# A minibinder for a MarR family regulator

The target is a MarR family transcriptional regulator from Actinomycetota.

Target sequence: MSESPPVEAVVHVAQFRAALRRFMRTSEQIARASGLTPQRYLLLLMIKGAADGSERSTVTELSERLQLAQSTVTELVRRAEEVGLVEREQSTEDGRVALLGLTTEGERRLAKSFTRLEPERAALREMLEHLDAETATA

Starting binder: SIEERIRRLERKIKILEYFLEDLREEKDENDDADEKAKIVEIYYFVESFKNGLVKELEEAKAQQ

The two are predicted to dock like this:
């Protein structure tokens, strides 16, 4: 015998998917208003938000976090350097390793986009808070 | 009860793990670099939320 999901659960999942779609559109619009493609915005975000709090990253670390091949990340970084958003610093212990950080302009563009997206992050967070509402008895 | 709270946290975390895998698959099926980037951004937002719940779960288990 098949089991039908509760209507309320289906509604919440549909609302979550719609919120994801709106977030994607709004994120692109806001990034473009600050002179960033979505891919470039994500690069800056991942450098600034490095997991260890250093605000520095290697290409290898970025490849894992961006979920992109290292050759793709290398080209993305080169382009970001060309437009003055990212800068390099060689590791003092290993000259083969470059640490990537944001320039002042990179910081400015990221901050502008990140702040403008806060209402959409708040809306998405609210939807995530309610994901298990269908298991509560009415 | 602390036990009901733990069960709810564990269930929500599992649901979020399914969403994260679904997002990864959607990203892998997409050929557009900017669309992929937007999916990855959402991925890390959801993962960050889940990690907060994992921390809350560990704190709740420590209080048993």
């Amino acid at each position: 015998m098949s089991e039908s999901p509760p209507v309320e659960a289906v509604v919440h999942v549909a609302q979550f998917r719609a919120a994801l779609r709106r977030f994607m559109r709004t994120s692109e619009q806001i990034a473009r208003a600050s002179g960033l493609t979505p891919q470039r915005y994500l690069l800056l975000l991942m450098i600034k938000g490095a997991a260890d709090g250093s605000e520095r990253s290697t290409v290898t670390e970025l490849s894992e976090r961006l979920q992109l091949a290292q050759s793709t990340v290398t080209e993305l970084v080169r382009r970001a350097e060309e437009v003055g958003l990212v800068e390099r610093e060689q590791s003092t212990e290993d000259g083969r390793v470059a640490l990537l950080g944001l320039t002042t302009e990179g910081e400015r563009r990221l901050a502008k986009s990140f702040t403008r997206l806060e209402p959409e992050r708040a809306a998405l967070r609210e939807m995530l808070e309610h994901l298990d509402a269908e298991t509560a008895t009415a | 009860s602390i036990e009901e709270r733990i069960r709810r946290l564990e269930r929500k975390i599992k649901i979020l793990e399914y969403f994260l895998e679904d997002l990864r698959e959607e990203k892998d099926e997409n050929d557009d670099a900017d669309e992929k980037a937007k999916i990855v951004e959402i991925y890390y937002f959801v993962e960050s939320f889940k990690n907060g719940l994992v921390k809350e779960l560990e704190e709740a288990k420590a209080q048993q």

Every structure and binding effect here comes from computation rather than measurement.

## The two binder helices

We begin with K27H, K38Y, I42V and F49R, a variant predicted to bind far more weakly than the starting design. Binder Lys27 gives up its hydrogen bond to target Gln67, and Lys38 its salt bridge to target Glu28. Where the binder's Phe49 lay against target Arg125, Leu128 and Glu129, arginine keeps only Leu128. Any of these losses could matter.

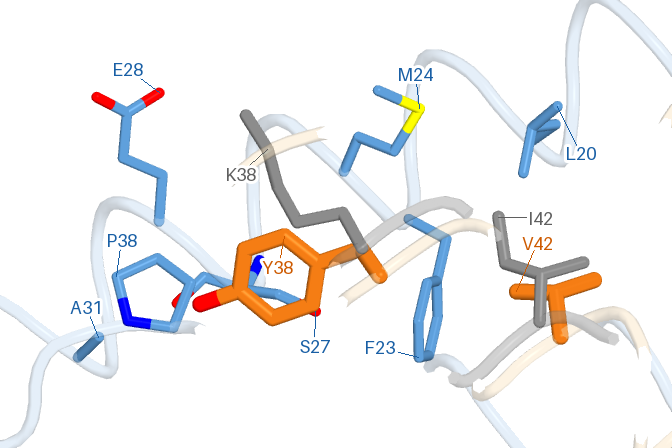
K38Y and I42V near target Leu20, Phe23, Met24 and Glu28, with old side chains gray, new ones orange and target residues blue. These views use one predicted model apiece and draw its polar contacts as dashes; the text goes by what most predictions agree on, which may be fewer bonds.

With R11K alone, predicted binding is essentially unchanged. Both side chains only skim the target near Thr135, so there is probably little to lose.

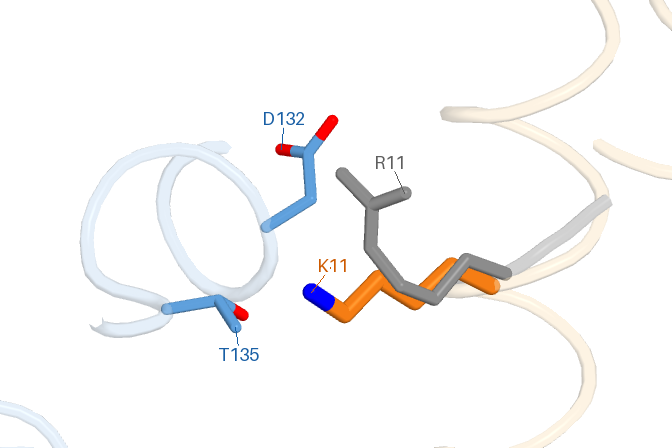
R11K beside target Asp132 and Thr135.

L23V is expected to reduce affinity. The binder's leucine grazes target Leu20, and the shorter valine makes no lasting contact. Reach may matter here, though valine is also less at home in a helix.

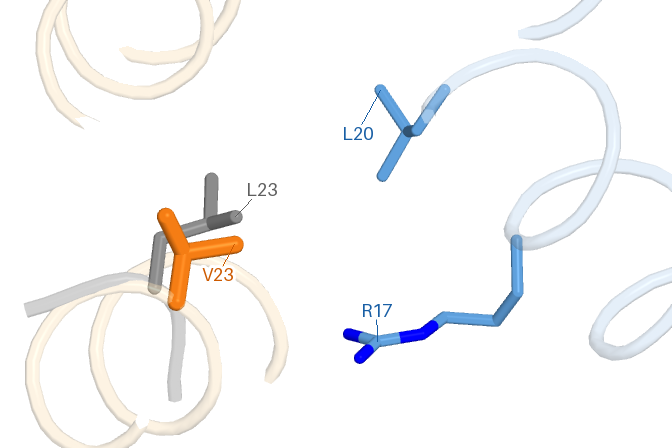
L23V beside target Arg17 and Leu20.

Next, D34L, E41M, I42E and F49V together are predicted to bind much worse. The variant has no reliable placement on the target, so its contacts are unknown. One suspect is the new charge at binder position 42, where isoleucine met the target's nonpolar Leu20, Phe23 and Met24.

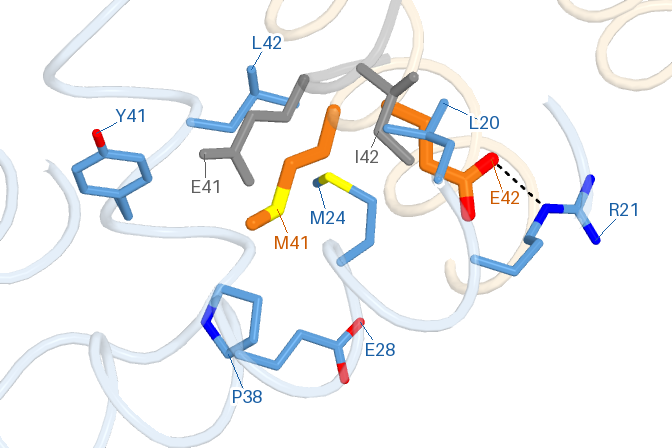
E41M and I42E near target Leu20, Met24, Tyr41 and Leu42.

## Around target Gln39 and Asp132

What about A37G? It is expected to reduce affinity sharply. The binder's alanine nestles against target Pro38, Gln39 and Leu42, which glycine hardly reaches. Hydrogen bonds from binder Asp34 and Tyr44 to the target backbone also vanish. That methyl group probably helps seat the second helix, and glycine may loosen the helix itself.

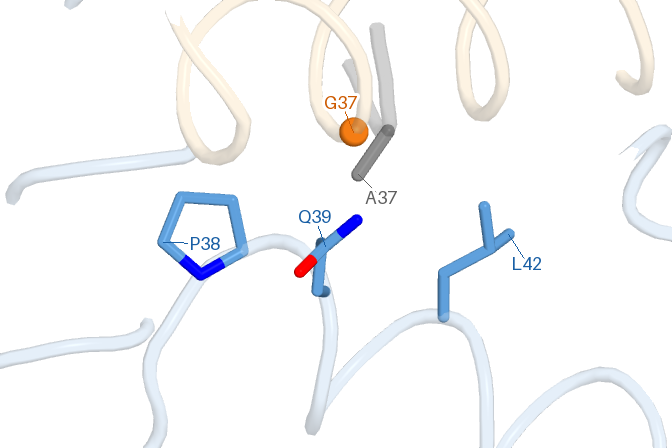
A37G beside target Pro38, Gln39 and Leu42.

The variant carrying K12F, D22Y, A33T and A37F is predicted to bind far more weakly. Binder Phe37 extends to target Leu68 and Leu76, but Asp34 again loses its hydrogen bond to the target's Gln39 backbone. The rings at binder positions 12 and 22 also remove salt bridges to target Asp132 and Arg17. The added bulk apparently fails to compensate.

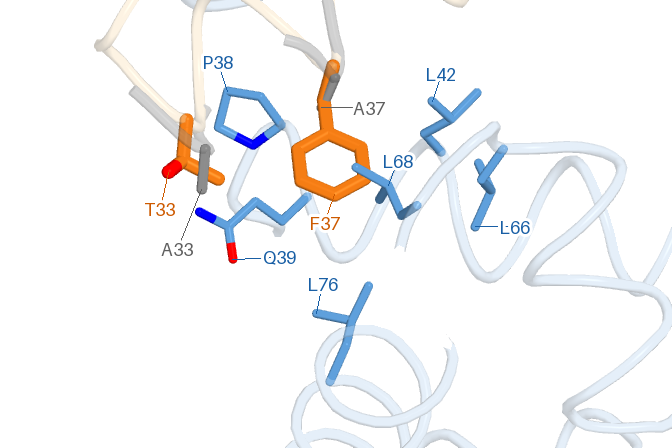
A37F and A33T near target Gln39, Leu42, Leu68 and Leu76.

On its own, K12Y is predicted to bind worse. The binder's lysine pairs with target Asp132 and hydrogen-bonds to the Glu129 backbone. Tyrosine bonds to the target's Leu131 backbone instead, while binder Phe49 loses touch with target Arg125. The ring may fit this edge less well.

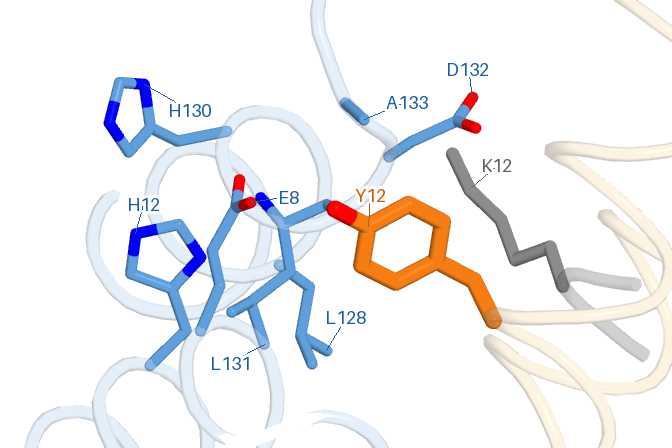
K12Y near target Leu128, Leu131 and Asp132.

Combining K12R, R24E, K27M and E41K is also expected to reduce affinity. Binder Lys41 finds a salt bridge with target Glu120. However, binder positions 24 and 27 both lose hydrogen bonds to target Gln67, and Arg12, although still positive, does not reproduce the salt bridge with target Asp132.

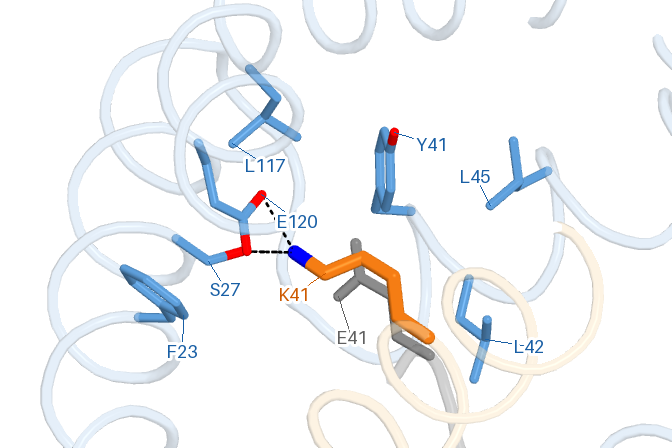
E41K near target Ser27, Tyr41 and Glu120.

## The surface near target Met24 and Glu28

R24S, D34Y, K38L and V40Y give a variant predicted to bind much more weakly, with no dependable bound arrangement. The substitutions remove binder side chains that made polar links to target Gln67, Gln39 and Glu28, and put a large ring where valine met target Leu42. We cannot separate those effects.

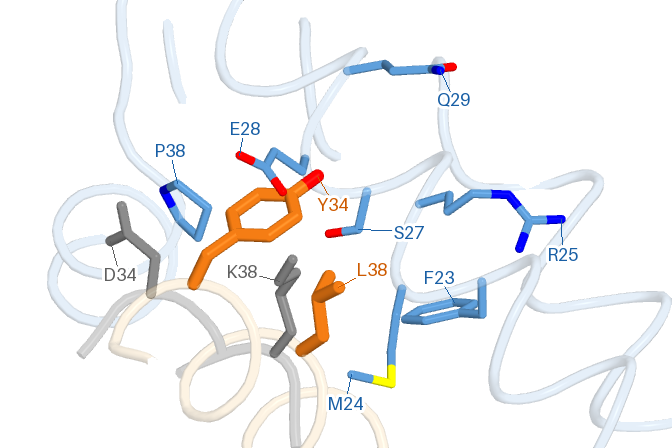
D34Y and K38L near target Met24, Glu28 and Pro38, with the variant laid onto the earlier design's pose.

For R8L, L23V, K38R and I39V, the expected drop in affinity is large. Binder Arg38 preserves the salt bridge to target Glu28 but loses Pro38, and binder Asp34 loses its backbone hydrogen bond. Positions 8 and 39 of the binder remain marginal contacts, while L23V has already proved unfavorable alone in the predictions.

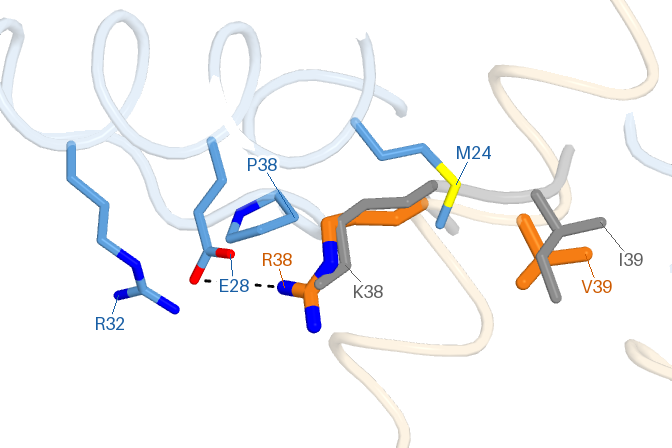
K38R and I39V near target Met24, Glu28 and Pro38.

## Target Leu128 and the second binder helix

Now take L16M, which is predicted to bind more tightly. The binder's leucine only brushes target Leu128 and Leu131, whereas methionine settles against Leu128, plausibly because its flexible chain adapts to that surface. This variant becomes the current lead.

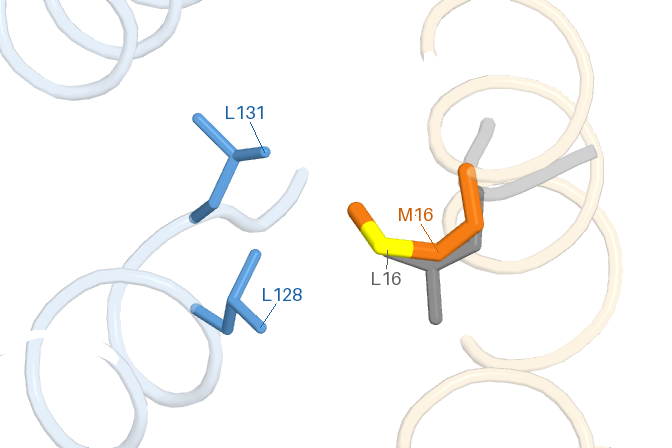
L16M beside target Leu128 and Leu131.

Adding R11K, E26Q, K38Q and V40L is expected to enhance affinity. Binder Gln38 trades the salt bridge with target Glu28 for hydrogen bonds to Ser27 and the Met24 backbone, a good use of a neutral amide. Binder Gln26 stays against target Arg17 without a charge pair, Lys11 pairs with target Glu8, and Leu40 keeps valine's neighbors, target Leu42, Leu66 and Gln67. No single substitution can take the credit, and all four enter the current lead.

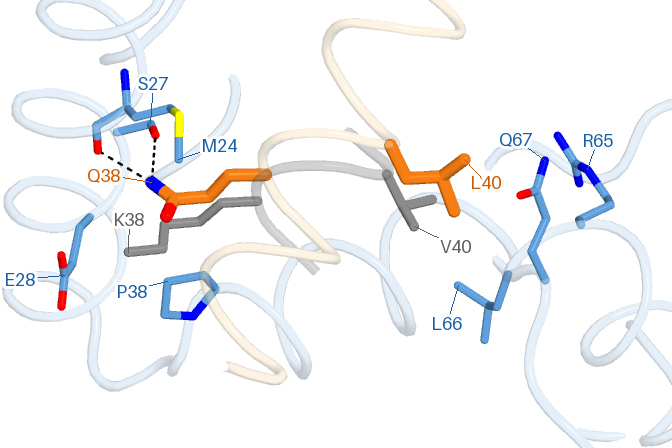
K38Q and V40L near target Met24, Ser27, Leu66 and Gln67.

From there, E35L, A37K, E41M and F45Y are predicted to bind far worse, and the model cannot place the binder with confidence. Lysine may crowd the small space at binder position 37. Tyrosine also adds a hydroxyl where binder Phe45 lay among target Arg121, Leu124, Arg125 and Leu128.

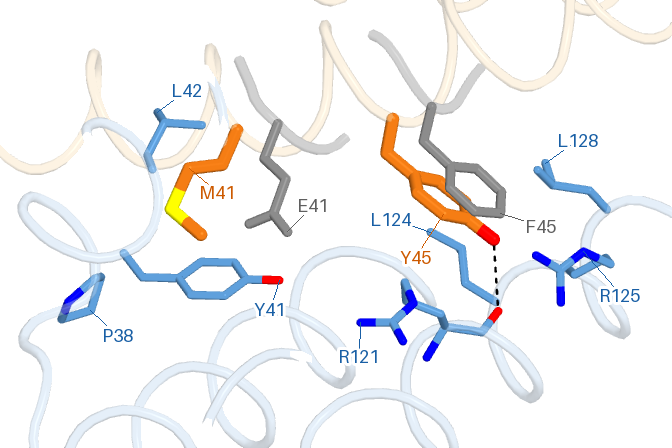
F45Y and E41M near target Tyr41, Leu42, Leu124 and Leu128.

A steep fall in affinity is expected for R8I, D34K, E35Q and E41V. Binder Lys34 forms a salt bridge with target Glu28 but lacks aspartate's hydrogen bond to the Gln39 backbone, which may be the more valuable link. Binder Val41 sits closer against target Phe23, Tyr41 and Leu42 than glutamate did, without rescuing the variant.

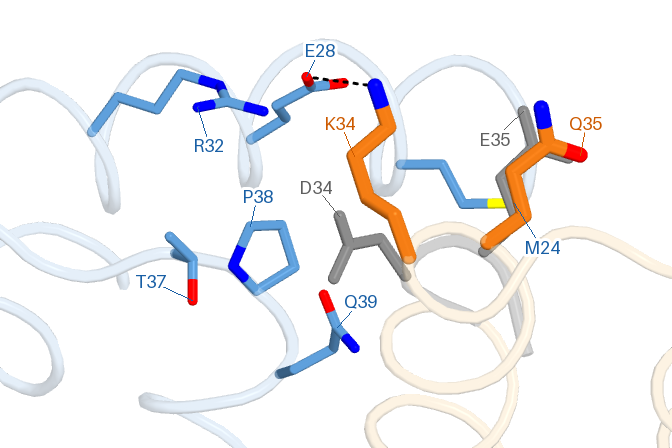
D34K and E35Q near target Met24, Glu28, Pro38 and Gln39.

The combination M16V, D22S, E41L and I42Q is predicted to bind much worse than the current lead. Binder Ser22 cannot keep the salt bridge to target Arg17, and Val16 retreats from target Leu128. Binder Gln42 loses target Phe23 and brings a polar amide to a hydrophobic patch, probably a poor match.

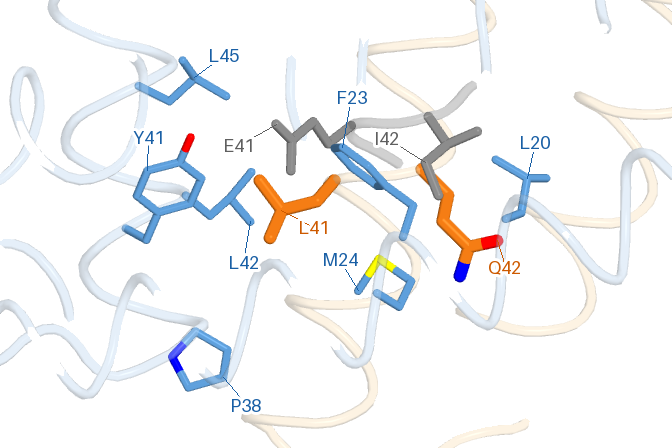
E41L and I42Q near target Leu20, Phe23, Met24 and Leu42.

## The faces at target Arg65 and Phe16

With K12R, A33E, L40F and Y44K, the variant is predicted to bind more weakly. Binder Tyr44 rests against target Met46 and Arg65 and hydrogen-bonds to the Arg65 backbone; lysine does neither. Binder Phe40 reaches no new partners, and Arg12 again misses the salt bridge with target Asp132.

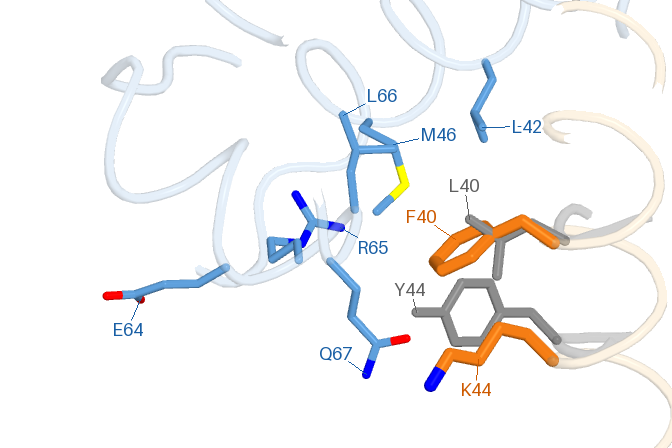
L40F and Y44K near target Leu42, Met46, Arg65 and Leu66.

K11Q, F19K, E41K and Y44H are expected to reduce affinity greatly. Binder His44 retains the backbone hydrogen bond, but Gln11 loses the pairing with target Glu8. Binder Phe19 spanned target His12, Val13, Phe16, Leu128 and Leu131, and lysine keeps only Phe16. A charge on this largely nonpolar surface is a likely cost.

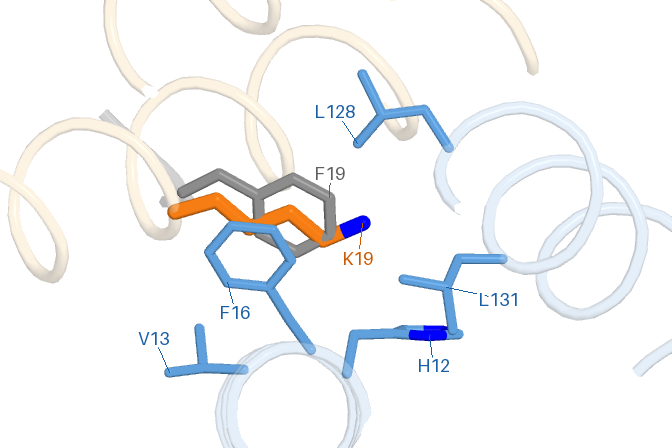
F19K near target His12, Val13, Phe16 and Leu131.

The variant with K12M, M16T, F19I and I42V is predicted to bind better and becomes the current lead. Binder Ile19 keeps hydrophobic contact with target Val13, Phe16 and Leu131, while Val42 adds target Phe16 and Leu124 to Leu20 and Phe23. Binder Met12 lies along target Glu129, Leu131 and Asp132 without lysine's polar bonds, and Thr16 only grazes target Leu128. Smaller side chains may let the helices settle differently, since binder Ile15 now meets target Leu131 and Tyr18 meets target Pro5. I42V also appeared in the very first variant, so its company seems to matter.

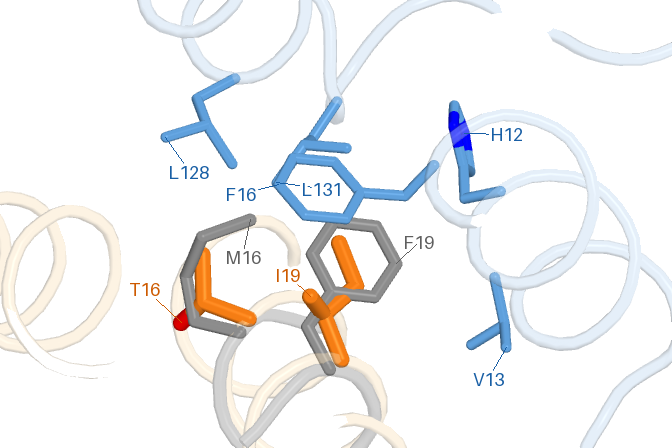
F19I and M16T near target Val13, Phe16, Leu128 and Leu131.

## The whole interface

That last variant is the best overall, predicted to bind far more tightly than the start, with a confidently modelled interface. Its net substitutions are R11K, K12M, L16T, F19I, E26Q, K38Q, V40L and I42V.

Final binder: SIEERIRRLEKMIKITEYILEDLREQKDENDDADEKAQILEVYYFVESFKNGLVKELEEAKAQQ

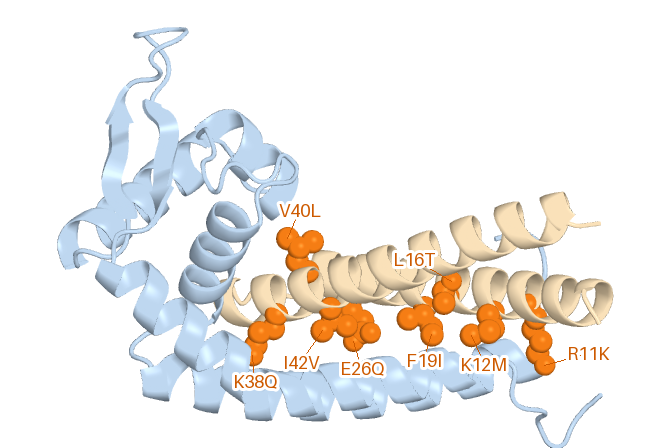
The final complex, with the target pale blue, the binder pale orange and side chains that differ from the start as orange spheres.

What does this target want? The predictions favor a hydrophobic center, with binder Ile19, Leu23, Val42, Phe45, Val46 and Phe49 covering target Phe16, Leu20, Phe23, Leu124, Leu128 and Leu131. They favor alanine at binder position 37, an aliphatic side chain at 40, and tyrosine at 44 against target Met46 and Arg65.

Around that center, the favored design has binder Asp22 paired with target Arg17, Lys27 bonded to target Gln67, Asp34 to the target's Gln39 backbone, and Gln38 to target Ser27 and the Met24 backbone. Salt bridges are not all essential, as those from binder positions 12, 26 and 38 are gone.

The predictions argue against glycine at binder position 37, valine at 23 and tyrosine at 12, each tested alone. With less certainty, because they come from combinations, they discourage bulk at 37, polar or charged side chains at 19 and 42, and replacing the binder's Asp34, Glu41, Tyr44 or Phe49.